Fitting a minibinder to a MarR-type helical surface

How can a small protein cover exposed aromatic and aliphatic side chains while also satisfying the polar groups among them? That is the problem posed by this site on an HTH marR-type domain-containing protein from Actinomycetes. Tryptophan and phenylalanine lie at one end, leucines and aspartates toward the other, and a stretch of small and polar residues runs between.

The target sequence: MASKKMGVSTTGDWDTWLRFFATGLAASARDTEARLLELLAVQTRSKERIRQARLRADNAMRLVDFALDRPIFTVRQVERALEVTCPRANSLVRQLVDLGILRQFDEGSCSREFAAPDVVAVLLRP

The starting binder, 64 residues long: MENLSPQMQRVMLKIFTMHLIPFFDRAMKAVDKDGSLSEEEKEELKSIFNDMKKDTEEIYRELN

The two are predicted to dock like this:
Amino acid sequence: MASKKMGVSTTGDWDTWLRFFATGLAASARDTEARLLELLAVQTRSKERIRQARLRADNAMRLVDFALDRPIFTVRQVERALEVTCPRANSLVRQLVDLGILRQFDEGSCSREFAAPDVVAVLLRP
Amino acid sequence: MENLSPQMQRVMLKIFTMHLIPFFDRAMKAVDKDGSLSEEEKEELKSIFNDMKKDTEEIYRELN
């Protein structure tokens, strides 16, 4: 059973493995912070486009925030999340497509899918 | 990054867990290459990293 313990006390490499692990965690945390800052910038730009277009802002702004959390979605999900009617959800999504904030992305589906391409790009950045 | 909304906290956790999973894979590969470890030590370390990876994957699934 003593051999089941990691041989940290006998190899002399334990400090190396702790450093590797801590360095990897720190790098992951820094990358996460950088992506969050990029998403906040996307949020700011998107909300500014909504203001400049003089849209009725409250639900359009809420759709931007929804897309930060769920960047690929259907109109039904928007209805549910924002608690609006189907015609209202369709109108909001179309408004943001016209502003370049969203893009339609469905193929051969009964449910149309939309994406926030700037959000997707942040998440998929190498 | 001080006081994130609950929504942005969830987004942060999604990003963090998504990046940790491949880190654990890299750690297990590094264990295999370490010439100073016995085969038993390699297996123990890889088991630990694999368990951490599985727990992280579960958290990621729960966020989605």

All structures here are computed, and every verdict rests on a prediction rather than a measured affinity. Swaps are always made in the binder, and each design is compared with the baseline, the best design up to that point.

1. What is the predicted consequence of swapping Ile15 to Leu and Phe49 to Tyr? Reduced binding. In the baseline, Ile15 on the binder's first helix rests against target Thr32, Arg35 and Leu123, while Phe49 on the second meets target Trp17 and Phe21. The new design cannot be placed on the target with confidence, so its contacts cannot say whether the shifted branch or the added hydroxyl is responsible.

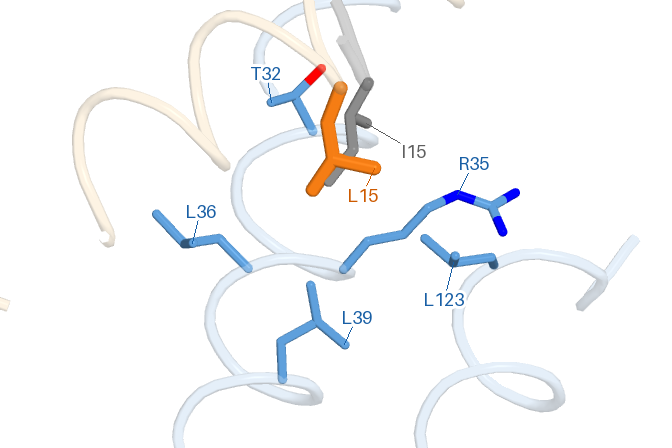
Ile15 to Leu near target Thr32, Arg35, Leu36, Leu39 and Leu123, with the old side chain gray, the new one orange and target residues blue. The close-ups each come from a single predicted structure, whose polar contacts are dashed; the discussion ignores those that don't recur across predictions.

2. In what direction, if any, would Arg10 to Lys move predicted binding? It stays about level. Both side chains form a salt bridge from the first helix to target Asp69, so either positive group seems to serve. The baseline keeps Arg10.

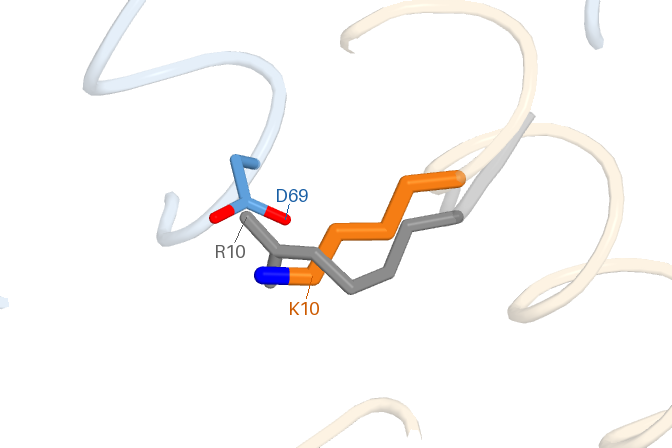
Arg10 to Lys beside target Asp69.

3. Arg10 to Asn with Lys14 to Arg: good idea or bad? Bad, by the prediction; binding drops. Arg14 preserves what Lys14 does, a salt bridge to target Asp69 and a hydrogen bond to its backbone. Short, neutral Asn10 has no lasting contact. The lost charge pair at position 10 is the likely cost, though the swaps are not separated.

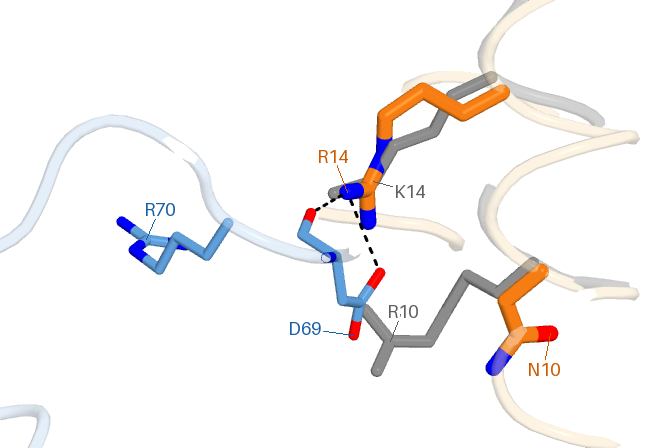
Arg10 to Asn and Lys14 to Arg near target Asp69 and Arg70.

4. How would Met8 to Ile with Phe24 to Tyr affect the interaction? Unfavourably: modelled binding suffers. In the baseline's first helix, Met8 touches target Leu40 and Phe24 touches target Phe21. A stiffer, branched chain or a new hydroxyl could upset these greasy contacts, but the model finds no reliable arrangement of the complex, leaving the cause open.

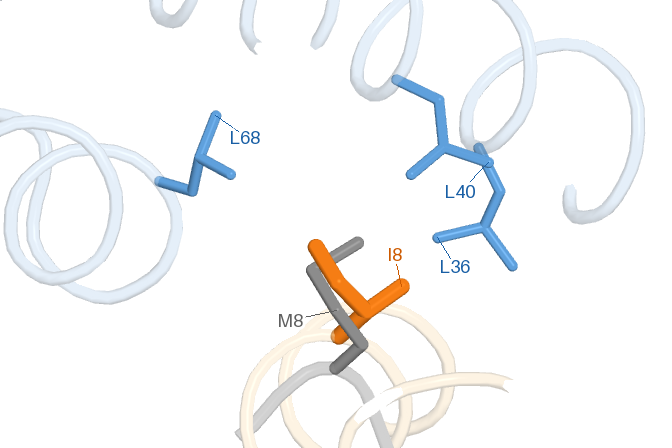
Met8 to Ile near target Leu36, Leu40 and Leu68.

5. Is Val31 to Ile expected to enhance or reduce affinity? Neither. Both residues lean on target Trp17 from late in the first helix, and the extra carbon brings no evident benefit. Val31 stays.

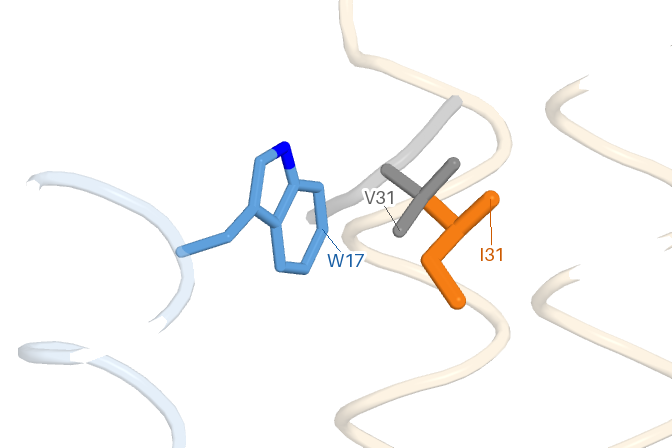
Val31 to Ile beside target Trp17.

6. What does Met52 to Tyr mean for predicted binding? Essentially no change. Tyrosine takes over methionine's contact with target Phe21, suggesting that this second-helix position accepts either a flexible chain or a ring. The baseline keeps methionine.

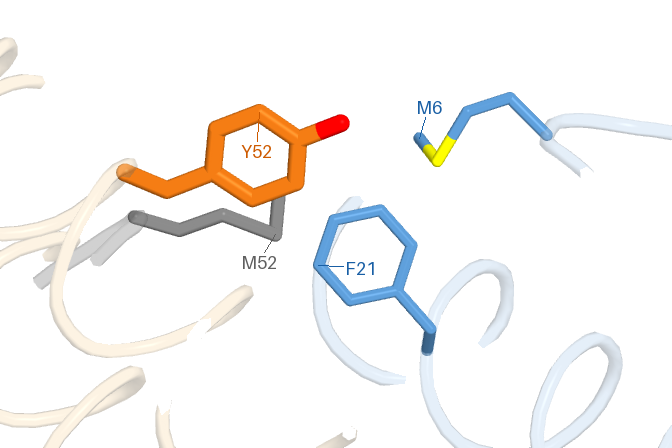
Met52 to Tyr near target Met6 and Phe21.

7. Which way, if at all, does Ile48 to Phe move computed binding? Upward. Ile48, on the second helix, has no consistent contact with the target, whereas phenylalanine reaches target Phe21. The longer aromatic side chain probably covers hydrophobic surface that isoleucine leaves open. Binder Met8 also picks up target Leu36. This design becomes the baseline.

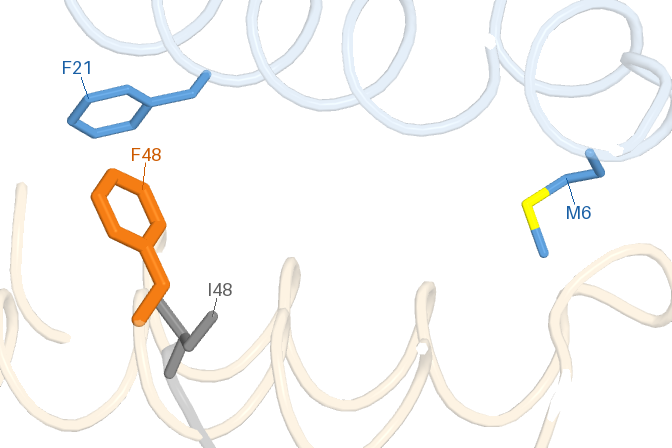
Ile48 to Phe near target Met6 and Phe21.

8. Is it a good idea to swap Gln7 to Leu and Val31 to Ala? It is; predicted affinity rises. Leu7, early in the first helix, gives up glutamine's hydrogen bond to the backbone of target Asp65 but still lies against that residue. Ala31 still touches target Trp17, while binder Val11 loses its hold on target Asp69. These contacts do not explain the gain, and neither swap can claim it alone. Both carry forward.

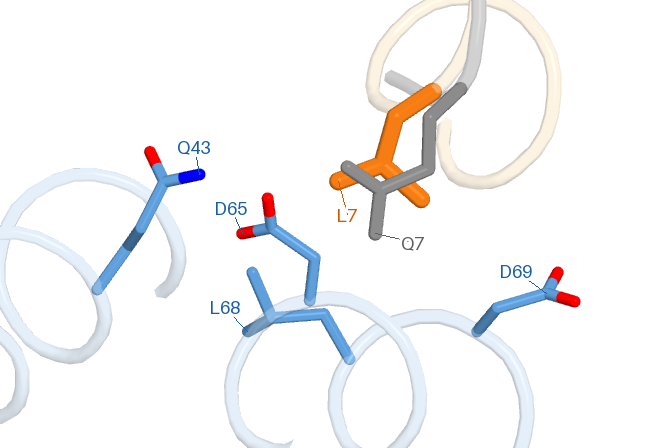
Gln7 to Leu near target Gln43, Asp65, Leu68 and Asp69.

9. How is the effect of Phe16 to Met best described? Unfavourable: predicted binding weakens. From the middle of the first helix, Phe16 lies over target Ser28, Ala29 and Thr32. Methionine only grazes the serine and threonine. Such small residues likely offer a shallow surface that a broad ring covers better than a thin chain. Phe16 stays.

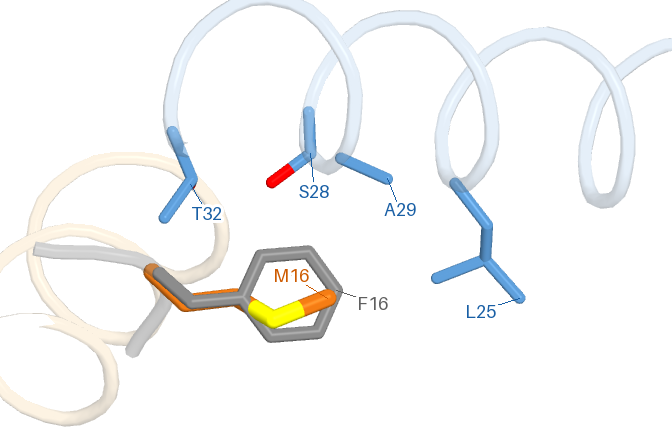
Phe16 to Met near target Leu25, Ser28, Ala29 and Thr32.

10. Should Val11 to Leu raise or lower affinity? It is expected to do neither. Val11, on the first helix, just brushes target Leu36, Leu39, Leu68 and Asp69. Leucine settles against Leu68, but that closer contact brings no clear advantage, and the swap is not kept.

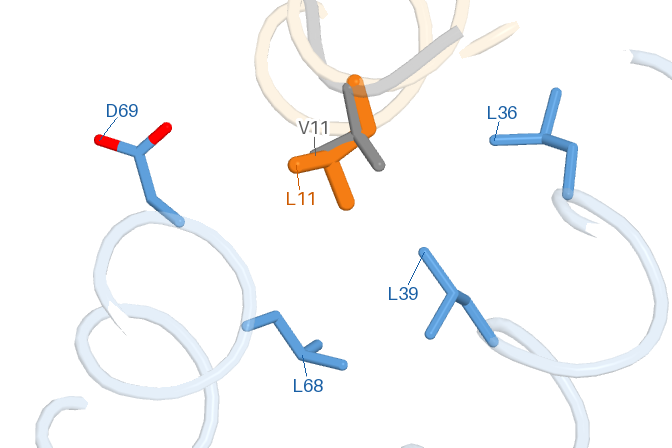
Val11 to Leu among target Leu36, Leu39, Leu68 and Asp69.

11. What follows from combining Phe16 to Met with Glu41 to Leu? Reduced binding in the model. Met16 meets target Ser28 and Ala29 but misses Thr32. On the second helix, Leu41 trades glutamate's contact with target Gly7 and hydrogen bond to target Thr10 for packing against target Trp14. Binder Leu4 and Met8 also slip off target Leu36, and binder Glu44 off target Met6. Since Met16 is unfavourable by itself, Leu41 need not be to blame.

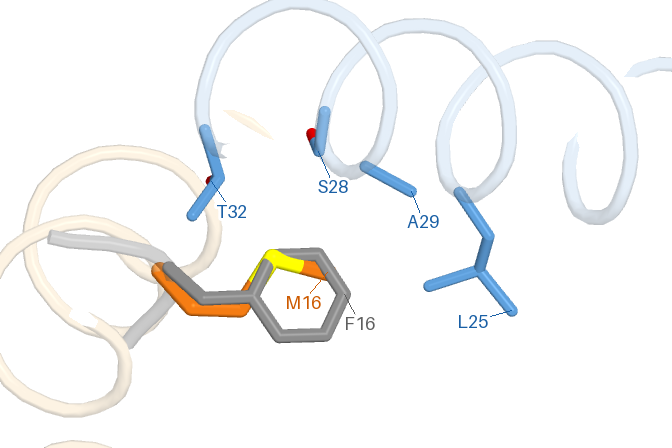
Phe16 to Met, shown with target Leu25, Ser28, Ala29 and Thr32.

12. Where would Phe49 to Met take predicted binding? Nowhere much. Methionine keeps the contacts with target Trp17 and Phe21, so a ring appears optional here. Nearby contacts reshuffle: binder Asp34 loses its hydrogen bond to target Trp17, and the backbone of binder Ala27 gains one. The baseline keeps Phe49.

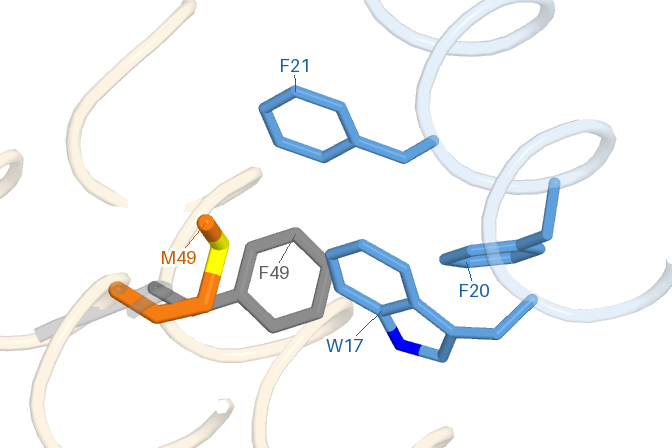
Phe49 to Met near target Trp17, Phe20 and Phe21.

13. His19 to Asn: good or bad for binding? Good; computed affinity rises. In the baseline, this first-helix histidine hydrogen-bonds to target Ser28 and lies against it and Asp31. Asparagine stays against Ser28 and hydrogen-bonds to target Asp31 and Thr32. Its compact amide, both donor and acceptor, plausibly fits this polar patch better. Binder Leu7, Glu41 and Glu44 also gain contact with target Asp69, Ser9 and Lys5, respectively. Asn19 joins the baseline.

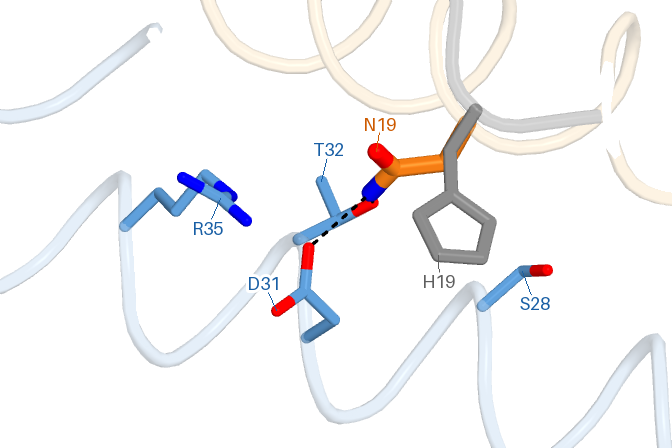
His19 to Asn near target Ser28, Asp31, Thr32 and Arg35.

14. What effect does Phe49 to Tyr have on its own? A neutral one: predicted binding is about the same, and the swap is not kept. Tyrosine sits against target Trp17 and Phe21 as phenylalanine does. This tolerance casts suspicion on Ile15 to Leu in design 1, although the baseline has changed since then.

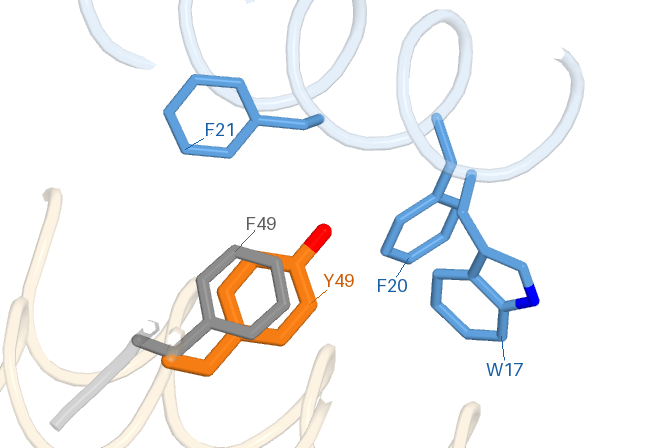
Phe49 to Tyr near target Trp17, Phe20 and Phe21.

15. Is Glu41 to Gln with Glu62 to Ser expected to strengthen or weaken binding? Neither. Gln41 loses glutamate's contact with target Ser9, and binder Leu7 parts from target Asp69. Position 62, late in the second helix, has no regular target partner either way. Neither negative charge seems essential, but the baseline is unchanged.

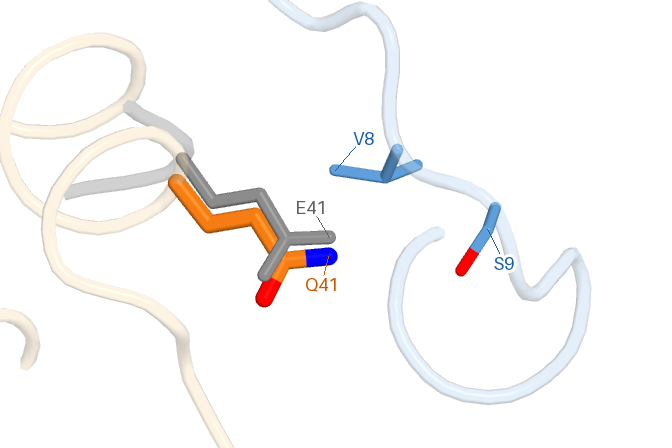
Glu41 to Gln near target Val8 and Ser9.

16. What is the modelled consequence of Asp34 to His with Glu44 to Lys? Reduced binding. In the binder's connecting loop, His34 touches target Trp17 without aspartate's hydrogen bond. On the second helix, Lys44 loses glutamate's contacts with target Lys5 and Met6, and binder Glu41 leaves target Ser9. The missing hydrogen bond or a positive charge near the target's lysines could be at fault; this design cannot distinguish them.

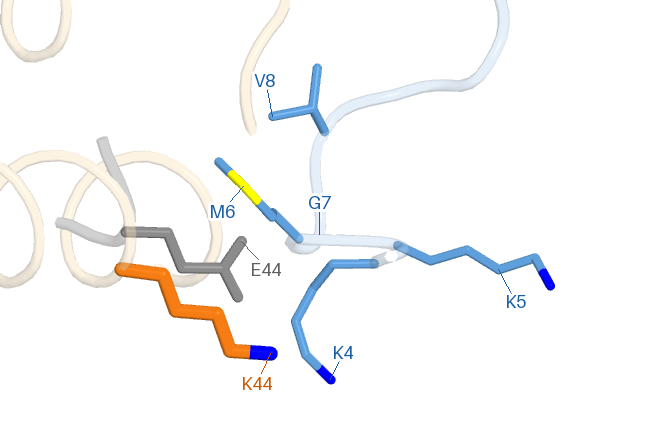
Glu44 to Lys near the target stretch from Lys4 to Val8.

17. In what direction would Glu44 to Ile with Phe49 to Tyr shift predicted binding? It stays put, and neither swap is kept. Tyr49 holds on to target Trp17 and Phe21. Ile44 lets go of target Lys5 and Met6, and binder Glu41 of target Ser9. Those same losses occur in design 16, so they alone probably do not explain its decline.

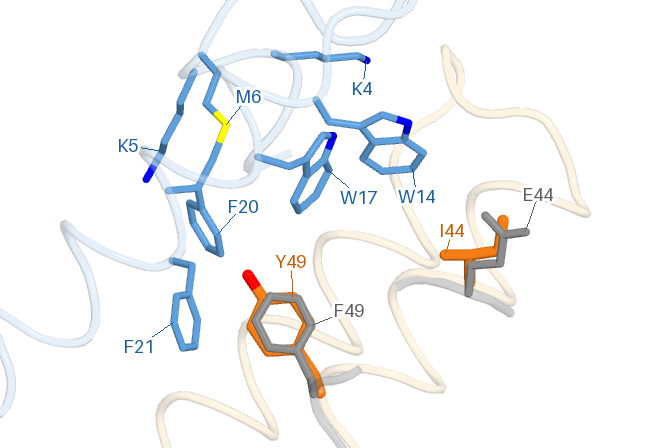
Glu44 to Ile and Phe49 to Tyr, with target Lys4, Lys5, Met6, Trp14, Trp17, Phe20 and Phe21.

18. Arg10 to Lys with Pro22 to Lys: good idea or bad? Good, as predicted affinity rises. Lys10 keeps the salt bridge to target Asp69 and now also packs against it. Position 22 makes no sustained target contact before or after, but replacing a proline could steady the first helix. Lys10 alone is neutral on an earlier baseline, yet Lys22 is never tried alone, so the credit stays with the pair. Binder Glu41 leaves target Ser9 and nears the like charge of target Asp13, and binder Glu44 leaves target Lys5. Both swaps are kept.

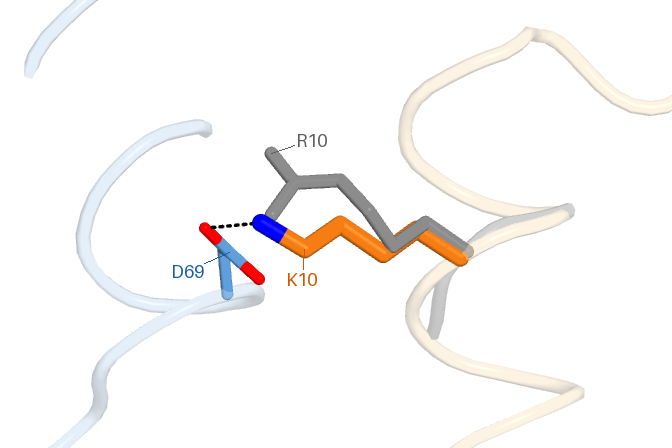
Arg10 to Lys, shown with target Asp69.

Design 18 is the best overall, with a confidently modelled interface and far better predicted binding than the start. It carries Leu7, Lys10, Asn19, Lys22, Ala31 and Phe48.

Its sequence: MENLSPLMQKVMLKIFTMNLIKFFDRAMKAADKDGSLSEEEKEELKSFFNDMKKDTEEIYRELN

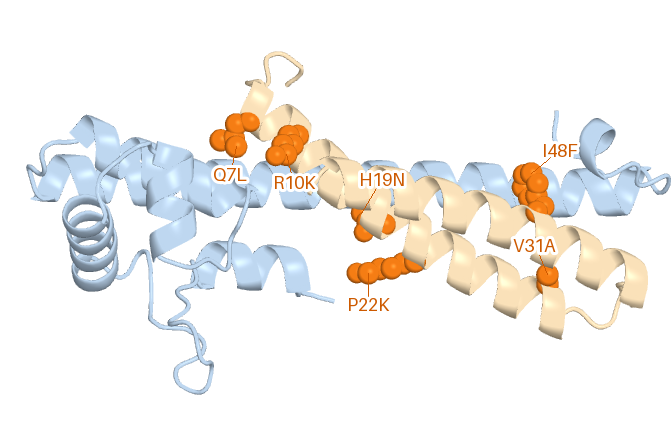
The whole final complex, with the target pale blue, the binder pale orange and side chains that differ from the start as orange spheres.

What does this target want from a binder? The predictions favour broad hydrophobic cover for target Trp17, Phe20 and Phe21, supplied by binder Phe23, Leu45, Phe48, Phe49 and Met52 among others. Position 48 does better with phenylalanine than isoleucine, while 49 and 52 accept methionine or an aromatic ring, and alanine suffices at 31.

In the middle of the site, they favour a ring at binder position 16 over target Ser28, Ala29 and Thr32, and a small amide at 19 to bond with target Asp31 and Thr32. Farther along, binder Met8 and Met12 cover target Leu36, and positive side chains at 10 and 14 pair with target Asp69.

The predictions argue against methionine at 16 and, less directly, against removing the charge at 10. Ile15, Met8, Phe24 and Asp34 are safest left alone, and lysine at 44 is best avoided, although those warnings come only from paired swaps.